User: What is the target, and where does the binder sit on it?

Expert: It is an iron dependent repressor from Ruminococcus, possibly just one domain of it. The modelled site spans two helices and the strands and loops between them. All structures and outcomes here are computed predictions, not measurements.

User: The binder is an antibody Fv.

Target: MLTEPQKKYLITIYLLGQNGERVRTTDIADYLHVAKASAVKMCKKLIAEELIIKEPYRQITLTQKGVSEANGLFTPCVIIQEHLVSKIGLTAEKAGEISMLIASCADEETVEQIVSYALSQK

Starting design: VH: QVQLVQSGAEVKKPGASVKVSCKASGYTFTDSFIHWVRQAPGQGLEWMGRIYADLGSTKYAPRLQDRVTMTRDTSTSTVYMELSSLRSEDTAVYYCARALINEDMTIDVWGQGTTVTVSS VL: DVVMTQSPLSLPVTLGQPASISCKSSQSLQDSRGDVSLNWFQQRPGQSPRRLIYKGSNRDSGVPDRFSGSGSGTDFTLKISRVEAEDVGVYYCMQDFYDPHTFGQGTRLEIK

Co-folded model of the target and the binder:
Amino acid sequence: MLTEPQKKYLITIYLLGQNGERVRTTDIADYLHVAKASAVKMCKKLIAEELIIKEPYRQITLTQKGVSEANGLFTPCVIIQEHLVSKIGLTAEKAGEISMLIASCADEETVEQIVSYALSQK
Amino acid sequence: QVQLVQSGAEVKKPGASVKVSCKASGYTFTDSFIHWVRQAPGQGLEWMGRIYADLGSTKYAPRLQDRVTMTRDTSTSTVYMELSSLRSEDTAVYYCARALINEDMTIDVWGQGTTVTVSS
Amino acid sequence: DVVMTQSPLSLPVTLGQPASISCKSSQSLQDSRGDVSLNWFQQRPGQSPRRLIYKGSNRDSGVPDRFSGSGSGTDFTLKISRVEAEDVGVYYCMQDFYDPHTFGQGTRLEIK
């Protein structure tokens, strides 16, 4: 079972790596507003779960297992964010922050209920 | 050259424990997982678990998790697998195998194997 | 546990002829990017296993090009285009997408 920080990091790695962009540990640290040492330590824990591969020049990529886990977390994140923007009128930035918190912090059942509601409202 | 060199054959009685070592050389030990896979005589391969050489974190096969312990010593680039409460069905060749965290994360190099015989 | 089923379990082959080994998984081994977590190992008599193919179709260094891996989803195949005497041994497929990692039963290739 992934911890809340592990989920947050996976979503961040998936987001930053979209369109084939390179993701470095410093990019993750900057995005999450954490110390670089904290990002390195957490990335080692993600390696231990076989979710990321360590690349040269402090770059990382998702493994096949990592993509599967990250996609499962990111899809709800996108659905919730879109709902918050279109139906509640939040800025894209605030909607992104809140959807990240929900996707990483709430249990799977709660996230599923929120996603179900969002999809029913179109 | 990359090598995984395992400790020698062991003969044990039921109820005892065995500890097999696996010394890695020719690469950066902490950039790897070490997996353990066993093969009973005339049988196929069974994955027992893995250890991350850097953090020492482990994942064990559920069938064995109550009896298997894996540890490592980064100063000697060595992994240890201990199997307790041995039974005759634990008679097998035990292999360590490497998977690099900076490549494909799949098993690529195997040790020579360690025969463990459990008999009364 | 993901069950890996190999067929045939015994494969006598005439030298120079092709050989094909099937491996089926009880769950899909393919991720959303199309990559597969299916590997093939060769174990020659009296030796440790040796990696042949990783991630479905990537040939390991030093493996002859007569070996090829293919497949997707739950169905995978290892092919040897022209069997040589040195190919005698047991071939295992393995999945490493789910824990515990699991192997097929093995296919014993023999020269007839």

Numbering is sequential along each chain; H: and L: mark heavy and light chain residues, and target residues have no prefix. L:H101 only grazes E50. Is the L:H101K mutant a better binder than the start?

Expert: Yes, it is predicted to be better, and it becomes the best design so far. L:K101 forms a salt bridge with E50, probably because lysine brings both reach and a dependable positive charge. Nearby, H:R50 stops packing against E50, and H:K59 pairs with E49 while nearing the like-charged K65.

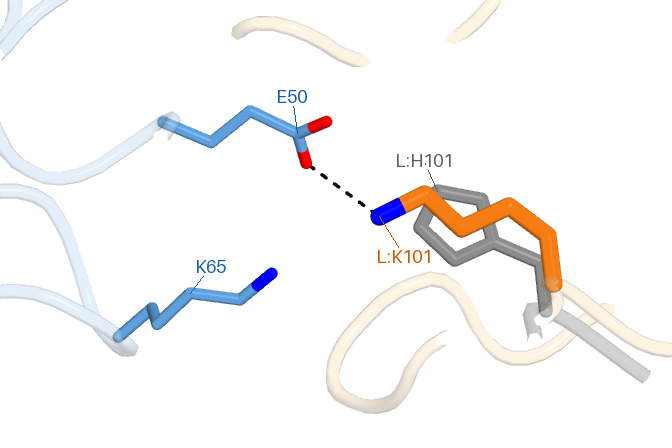
L:H101K beside E50 and K65, with the old side chain gray, the new one orange and target residues blue. These views use one predicted model apiece and draw its polar contacts as dashes; only those that persist from model to model count as bonds in the text.

User: H:Y52 rests against I47 and A48. Is H:Y52A a favourable edit?

Expert: No, it is predicted to be strongly unfavourable and is dropped. No reliable pose emerges. Alanine is likely too small to cover this hydrophobic patch of helix.

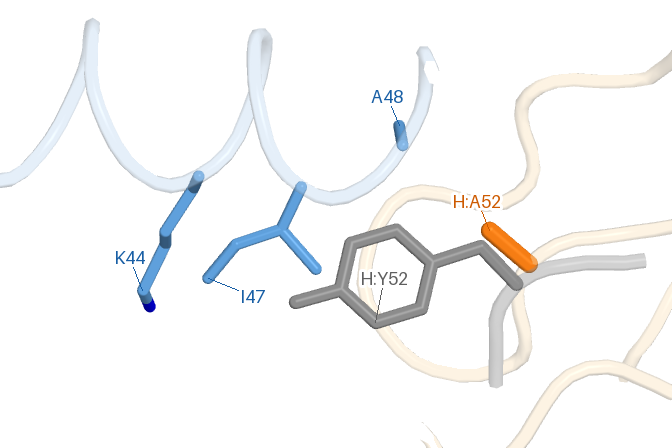
H:Y52A with K44, I47 and A48.

User: Is there any binding penalty from H:Y52F, at that same patch?

Expert: None is predicted, and no bonus either, so tyrosine stays. Phenylalanine keeps both contacts, suggesting that the ring matters more than the hydroxyl.

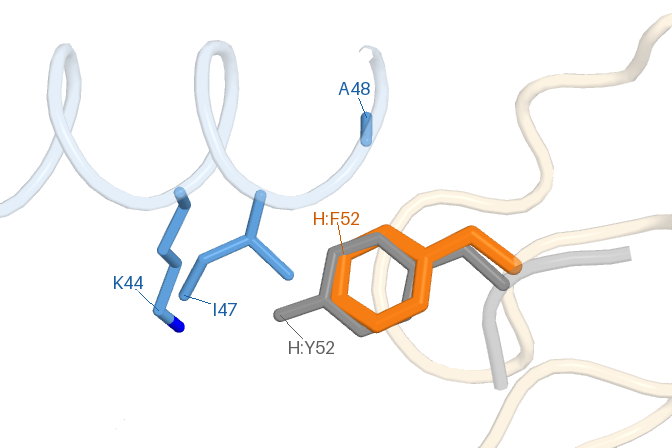
H:Y52F with K44, I47 and A48.

User: H:L55 touches K44, while H:I101 lies against I47 and K54 and shares a backbone hydrogen bond with K54. How does H:L55D+H:I101F compare with the best design so far?

Expert: It is predicted to bind far worse, with no dependable pose, and is set aside. Aspartate may lose leucine's packing, and phenylalanine may crowd the backbone pairing, but their effects cannot be separated.

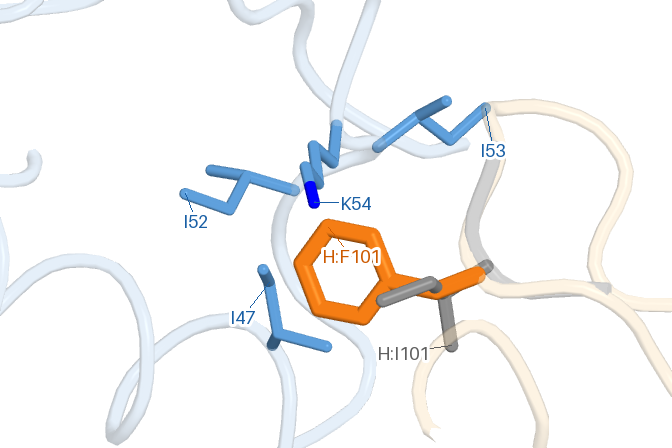
H:I101F laid onto the earlier design's pose, with I47, I52, I53 and K54.

User: H:R50 forms a salt bridge with E50 and hydrogen bonds to the A48 backbone; H:E103 just brushes I53. Does H:R50Q+H:E103V make a better binder?

Expert: No, predicted binding is on par, and neither edit is kept. H:Q50 hydrogen bonds to E50, H:V103 still hardly meets I53, and L:S37 loses a backbone hydrogen bond to Q64. H:K59 switches its salt bridge from E49 to E50, perhaps making up for the missing arginine.

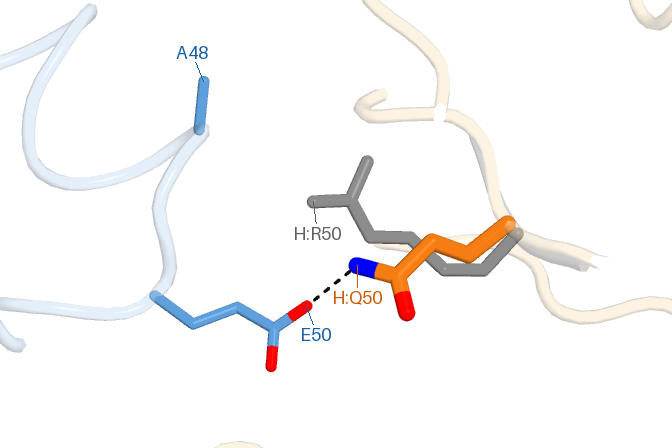
H:R50Q with A48 and E50.

User: L:F97 sits against Q64 and K65. Is L:F97Y favourable?

Expert: It is neutral in the prediction, so phenylalanine stays. Tyrosine keeps that packing and hydrogen bonds to S68, while H:N102 gains contact with K54 and L:L29 with Q64. The new bonds may merely replace bonds to water.

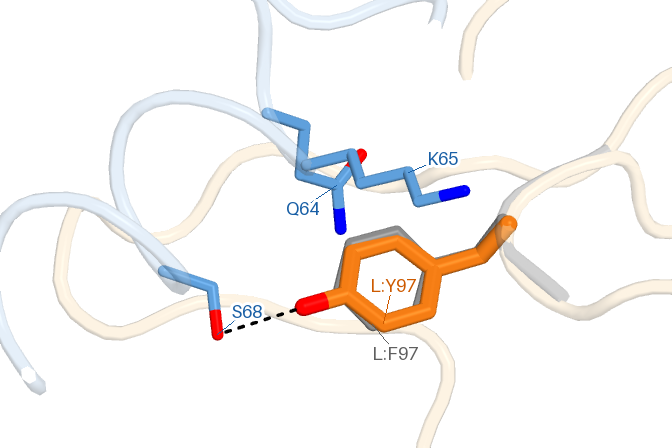
L:F97Y with Q64, K65 and S68.

User: H:F33 covers I47, A48 and E50, and L:F97 meets Q64 and K65. Any penalty from H:F33A+L:F97Y?

Expert: Yes, a large predicted penalty, and the pair is dropped. The binder cannot be placed with confidence. Since L:F97Y alone is neutral, losing the H:F33 ring is the likely cause.

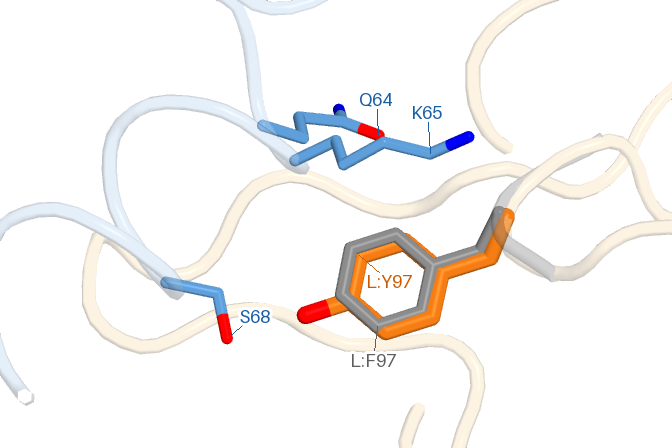
L:F97Y laid onto the earlier design's pose, with Q64, K65 and S68.

User: L:D99 forms a salt bridge with K65 but lies near the like-charged E50. How does binding compare after L:D99Y?

Expert: It is predicted to be worse, so aspartate stays. Tyrosine finds no steady contact, although H:M105 now reaches I47. The salt bridge seems to outweigh any repulsion from E50.

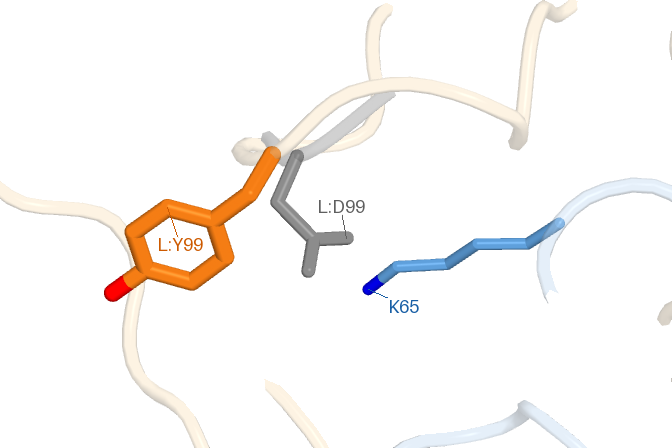
L:D99Y with K65.

User: H:N102 skims I53 and K54, and L:S32 scarcely reaches V67 and N71. Is the H:N102T+L:S32I mutant a better binder?

Expert: Yes, it is predicted to be better and becomes the best design so far. H:T102 settles against K54, and L:I32 against V67 and N71. These branched side chains plausibly fill loose spots, though neither can be credited alone.

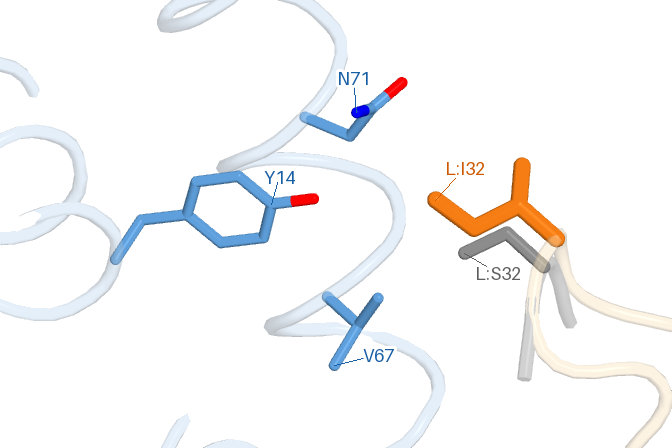
L:S32I with Y14, V67 and N71.

User: H:I101 contacts I47 and K54 and bonds to the K54 backbone; L:K101 pairs with E50, close to K65. Is H:I101M+L:K101H favourable?

Expert: No, the prediction is strongly unfavourable, and both edits are discarded. There is no trustworthy pose. Histidine presumably gives up the salt bridge, but the start holds a pose with it, so the flexible methionine probably contributes too.

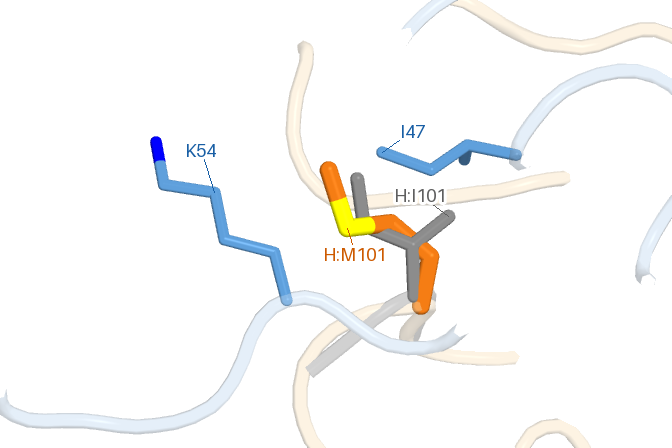
H:I101M with I47 and K54.

User: H:R50 holds E50 and the A48 backbone, while L:F97 now touches Q64, K65 and S68. Does H:R50G+L:F97Y carry a penalty?

Expert: Yes, a large one is predicted, with no settled pose, and the pair is not kept. Given the earlier neutrality of L:F97Y, glycine is the likelier cause: unlike arginine or glutamine, it has no side chain to offer E50.

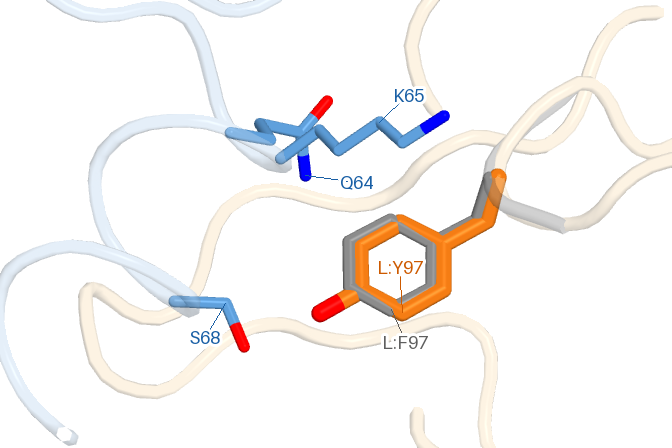
L:F97Y laid onto the earlier design's pose, with Q64, K65 and S68.

User: H:Y52 meets I47 and A48, H:L55 meets K44, and H:M105 lies against E50 and T63. How does H:Y52F+H:L55D+H:M105F compare?

Expert: It is predicted to bind far worse and is dropped. H:F52 keeps its contacts and H:F105 adds I52 and I53, but H:D55 leaves K44 and only grazes A48. H:L55D appears in two poor mutants, which suggests that packing along K44 matters, though strain from H:F105 remains possible.

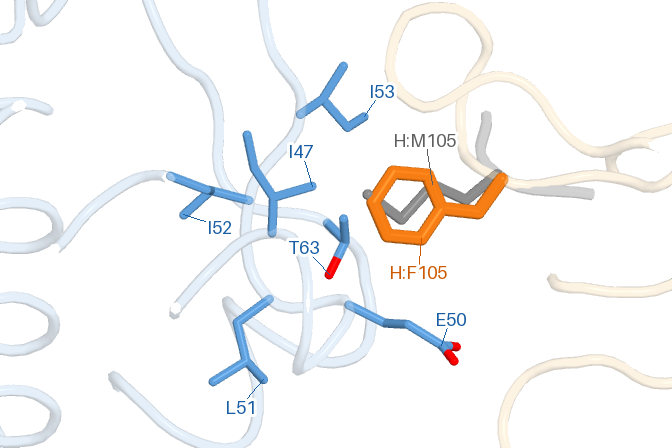
H:M105F with E50, I52, I53 and T63.

User: L:R33 leans on V67. Does L:R33Y make a better binder?

Expert: No, the two are predicted to be on par, and arginine stays. Tyrosine also rests on V67, so either side chain seems to supply enough nonpolar surface.

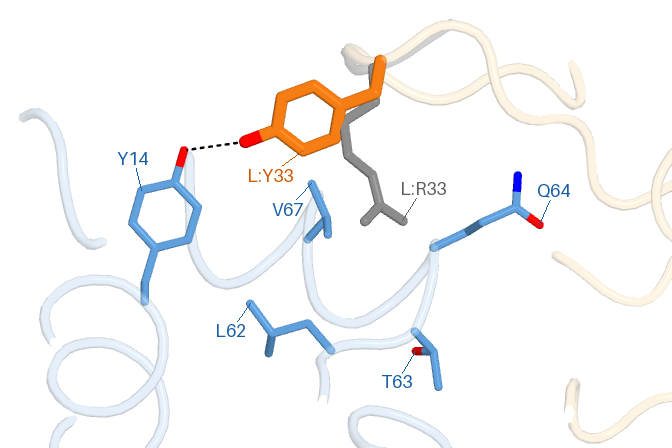
L:R33Y with Y14, L62, Q64 and V67.

User: Is H:Y52W favourable, where tyrosine covers I47 and A48?

Expert: No, it is predicted to be unfavourable and is not kept. Tryptophan retains both contacts and adds K44, but H:F33 loses A48. The larger ring may displace its neighbour.

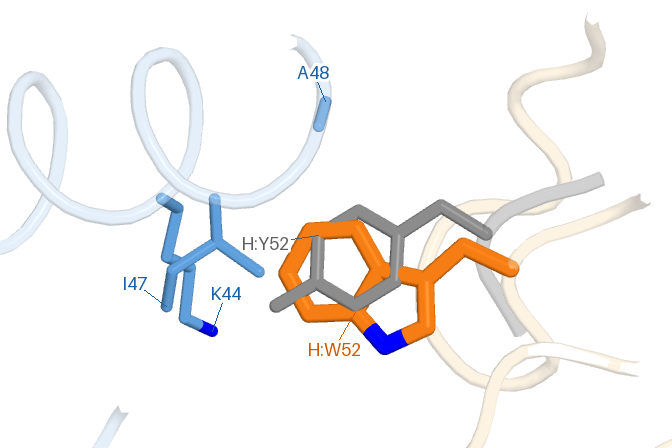
H:Y52W with K44, I47 and A48.

User: H:Y52 covers that same patch, L:S37 hydrogen bonds to Q64, and L:F97 touches Q64, K65 and S68. Any penalty from H:Y52V+L:S37A+L:F97N?

Expert: Yes, a large predicted penalty, so all three are dropped. No credible pose remains. Removing two rings and a hydroxyl probably loosens both chains' hold, but no edit can be singled out.

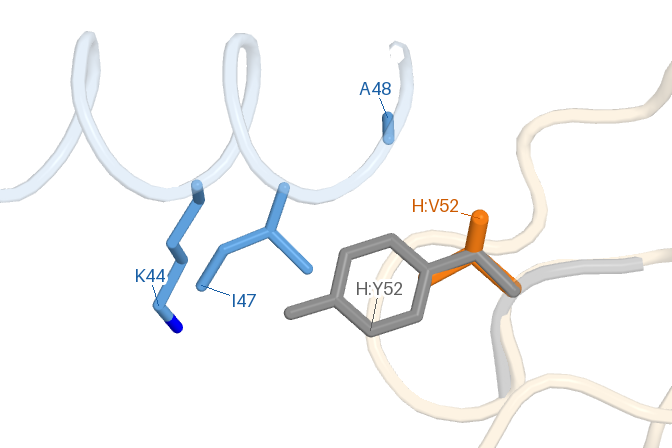
H:Y52V laid onto the earlier design's pose, with K44, I47 and A48.

User: H:F33 covers I47, A48 and E50, H:R50 bonds to E50 and the A48 backbone, and H:M105 touches E50 and T63. How does H:F33H+H:R50K+H:M105H compare?

Expert: It is predicted to bind better and becomes the best design so far. H:H33 hydrogen bonds to the I47 backbone and touches A48. H:K50 keeps both of arginine's bonds and packs against E50. H:H105 lies against I47 and E50 and hydrogen bonds to the I52 backbone. H:K59 loses its pairing with E49 and its proximity to K65. The histidines may help by combining ring packing with polar bonds, but the gain belongs to the trio.

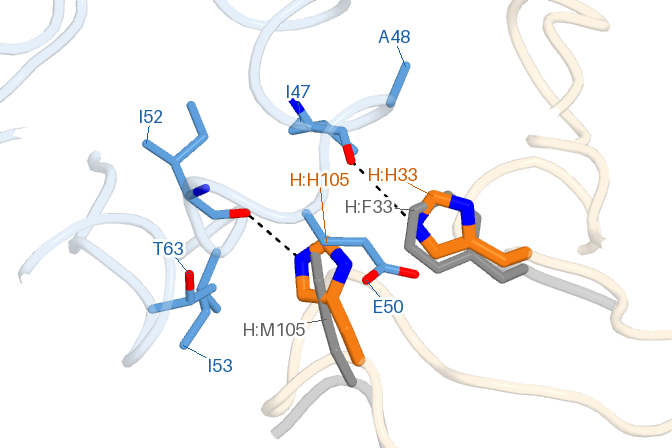
H:M105H and H:F33H with I47, A48, E50 and I52.

User: Which design ranks highest overall?

Expert: The one carrying H:F33H+H:R50K+H:N102T+H:M105H+L:S32I+L:H101K. Its predicted binding is far better than the start's, and its modelled interface is moderately confident.

Final design: VH: QVQLVQSGAEVKKPGASVKVSCKASGYTFTDSHIHWVRQAPGQGLEWMGKIYADLGSTKYAPRLQDRVTMTRDTSTSTVYMELSSLRSEDTAVYYCARALITEDHTIDVWGQGTTVTVSS VL: DVVMTQSPLSLPVTLGQPASISCKSSQSLQDIRGDVSLNWFQQRPGQSPRRLIYKGSNRDSGVPDRFSGSGSGTDFTLKISRVEAEDVGVYYCMQDFYDPKTFGQGTRLEIK

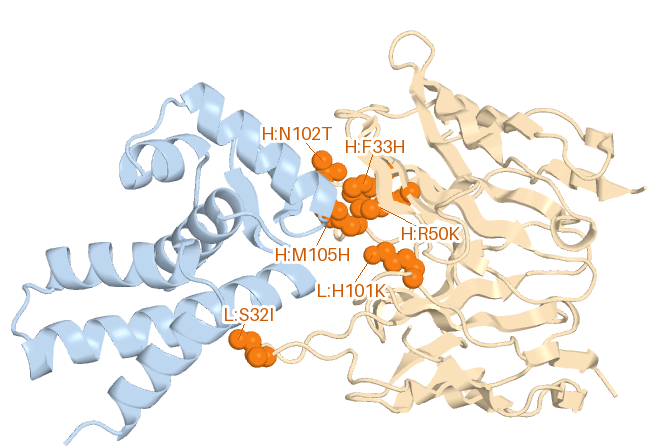
The whole final complex, with the target pale blue, the binder pale orange and side chains that differ from the start as orange spheres.

User: What does this target want from a binder?

Expert: The predictions favour rings over I47 and A48: tyrosine or phenylalanine at H:52, and histidines at H:33 and H:105 that also bond to the target's backbone. Around E50 they favour lysine at L:101 and a long polar side chain at H:50, which is lysine in the top design. K65 suits aspartate at L:99.

They also favour keeping leucine at H:55 against K44, isoleucine at H:101 against I47 and K54, and phenylalanine or tyrosine at L:97. Threonine at H:102 and isoleucine at L:32 are favoured as a pair.

The edits to avoid are alanine or tryptophan at H:52 and tyrosine at L:99. Judging only from combined edits, stripping the side chain at H:33 or H:50, placing aspartate at H:55 or replacing H:I101 also looks costly. Extra contacts alone do not ensure better predicted binding, especially when an existing one is lost.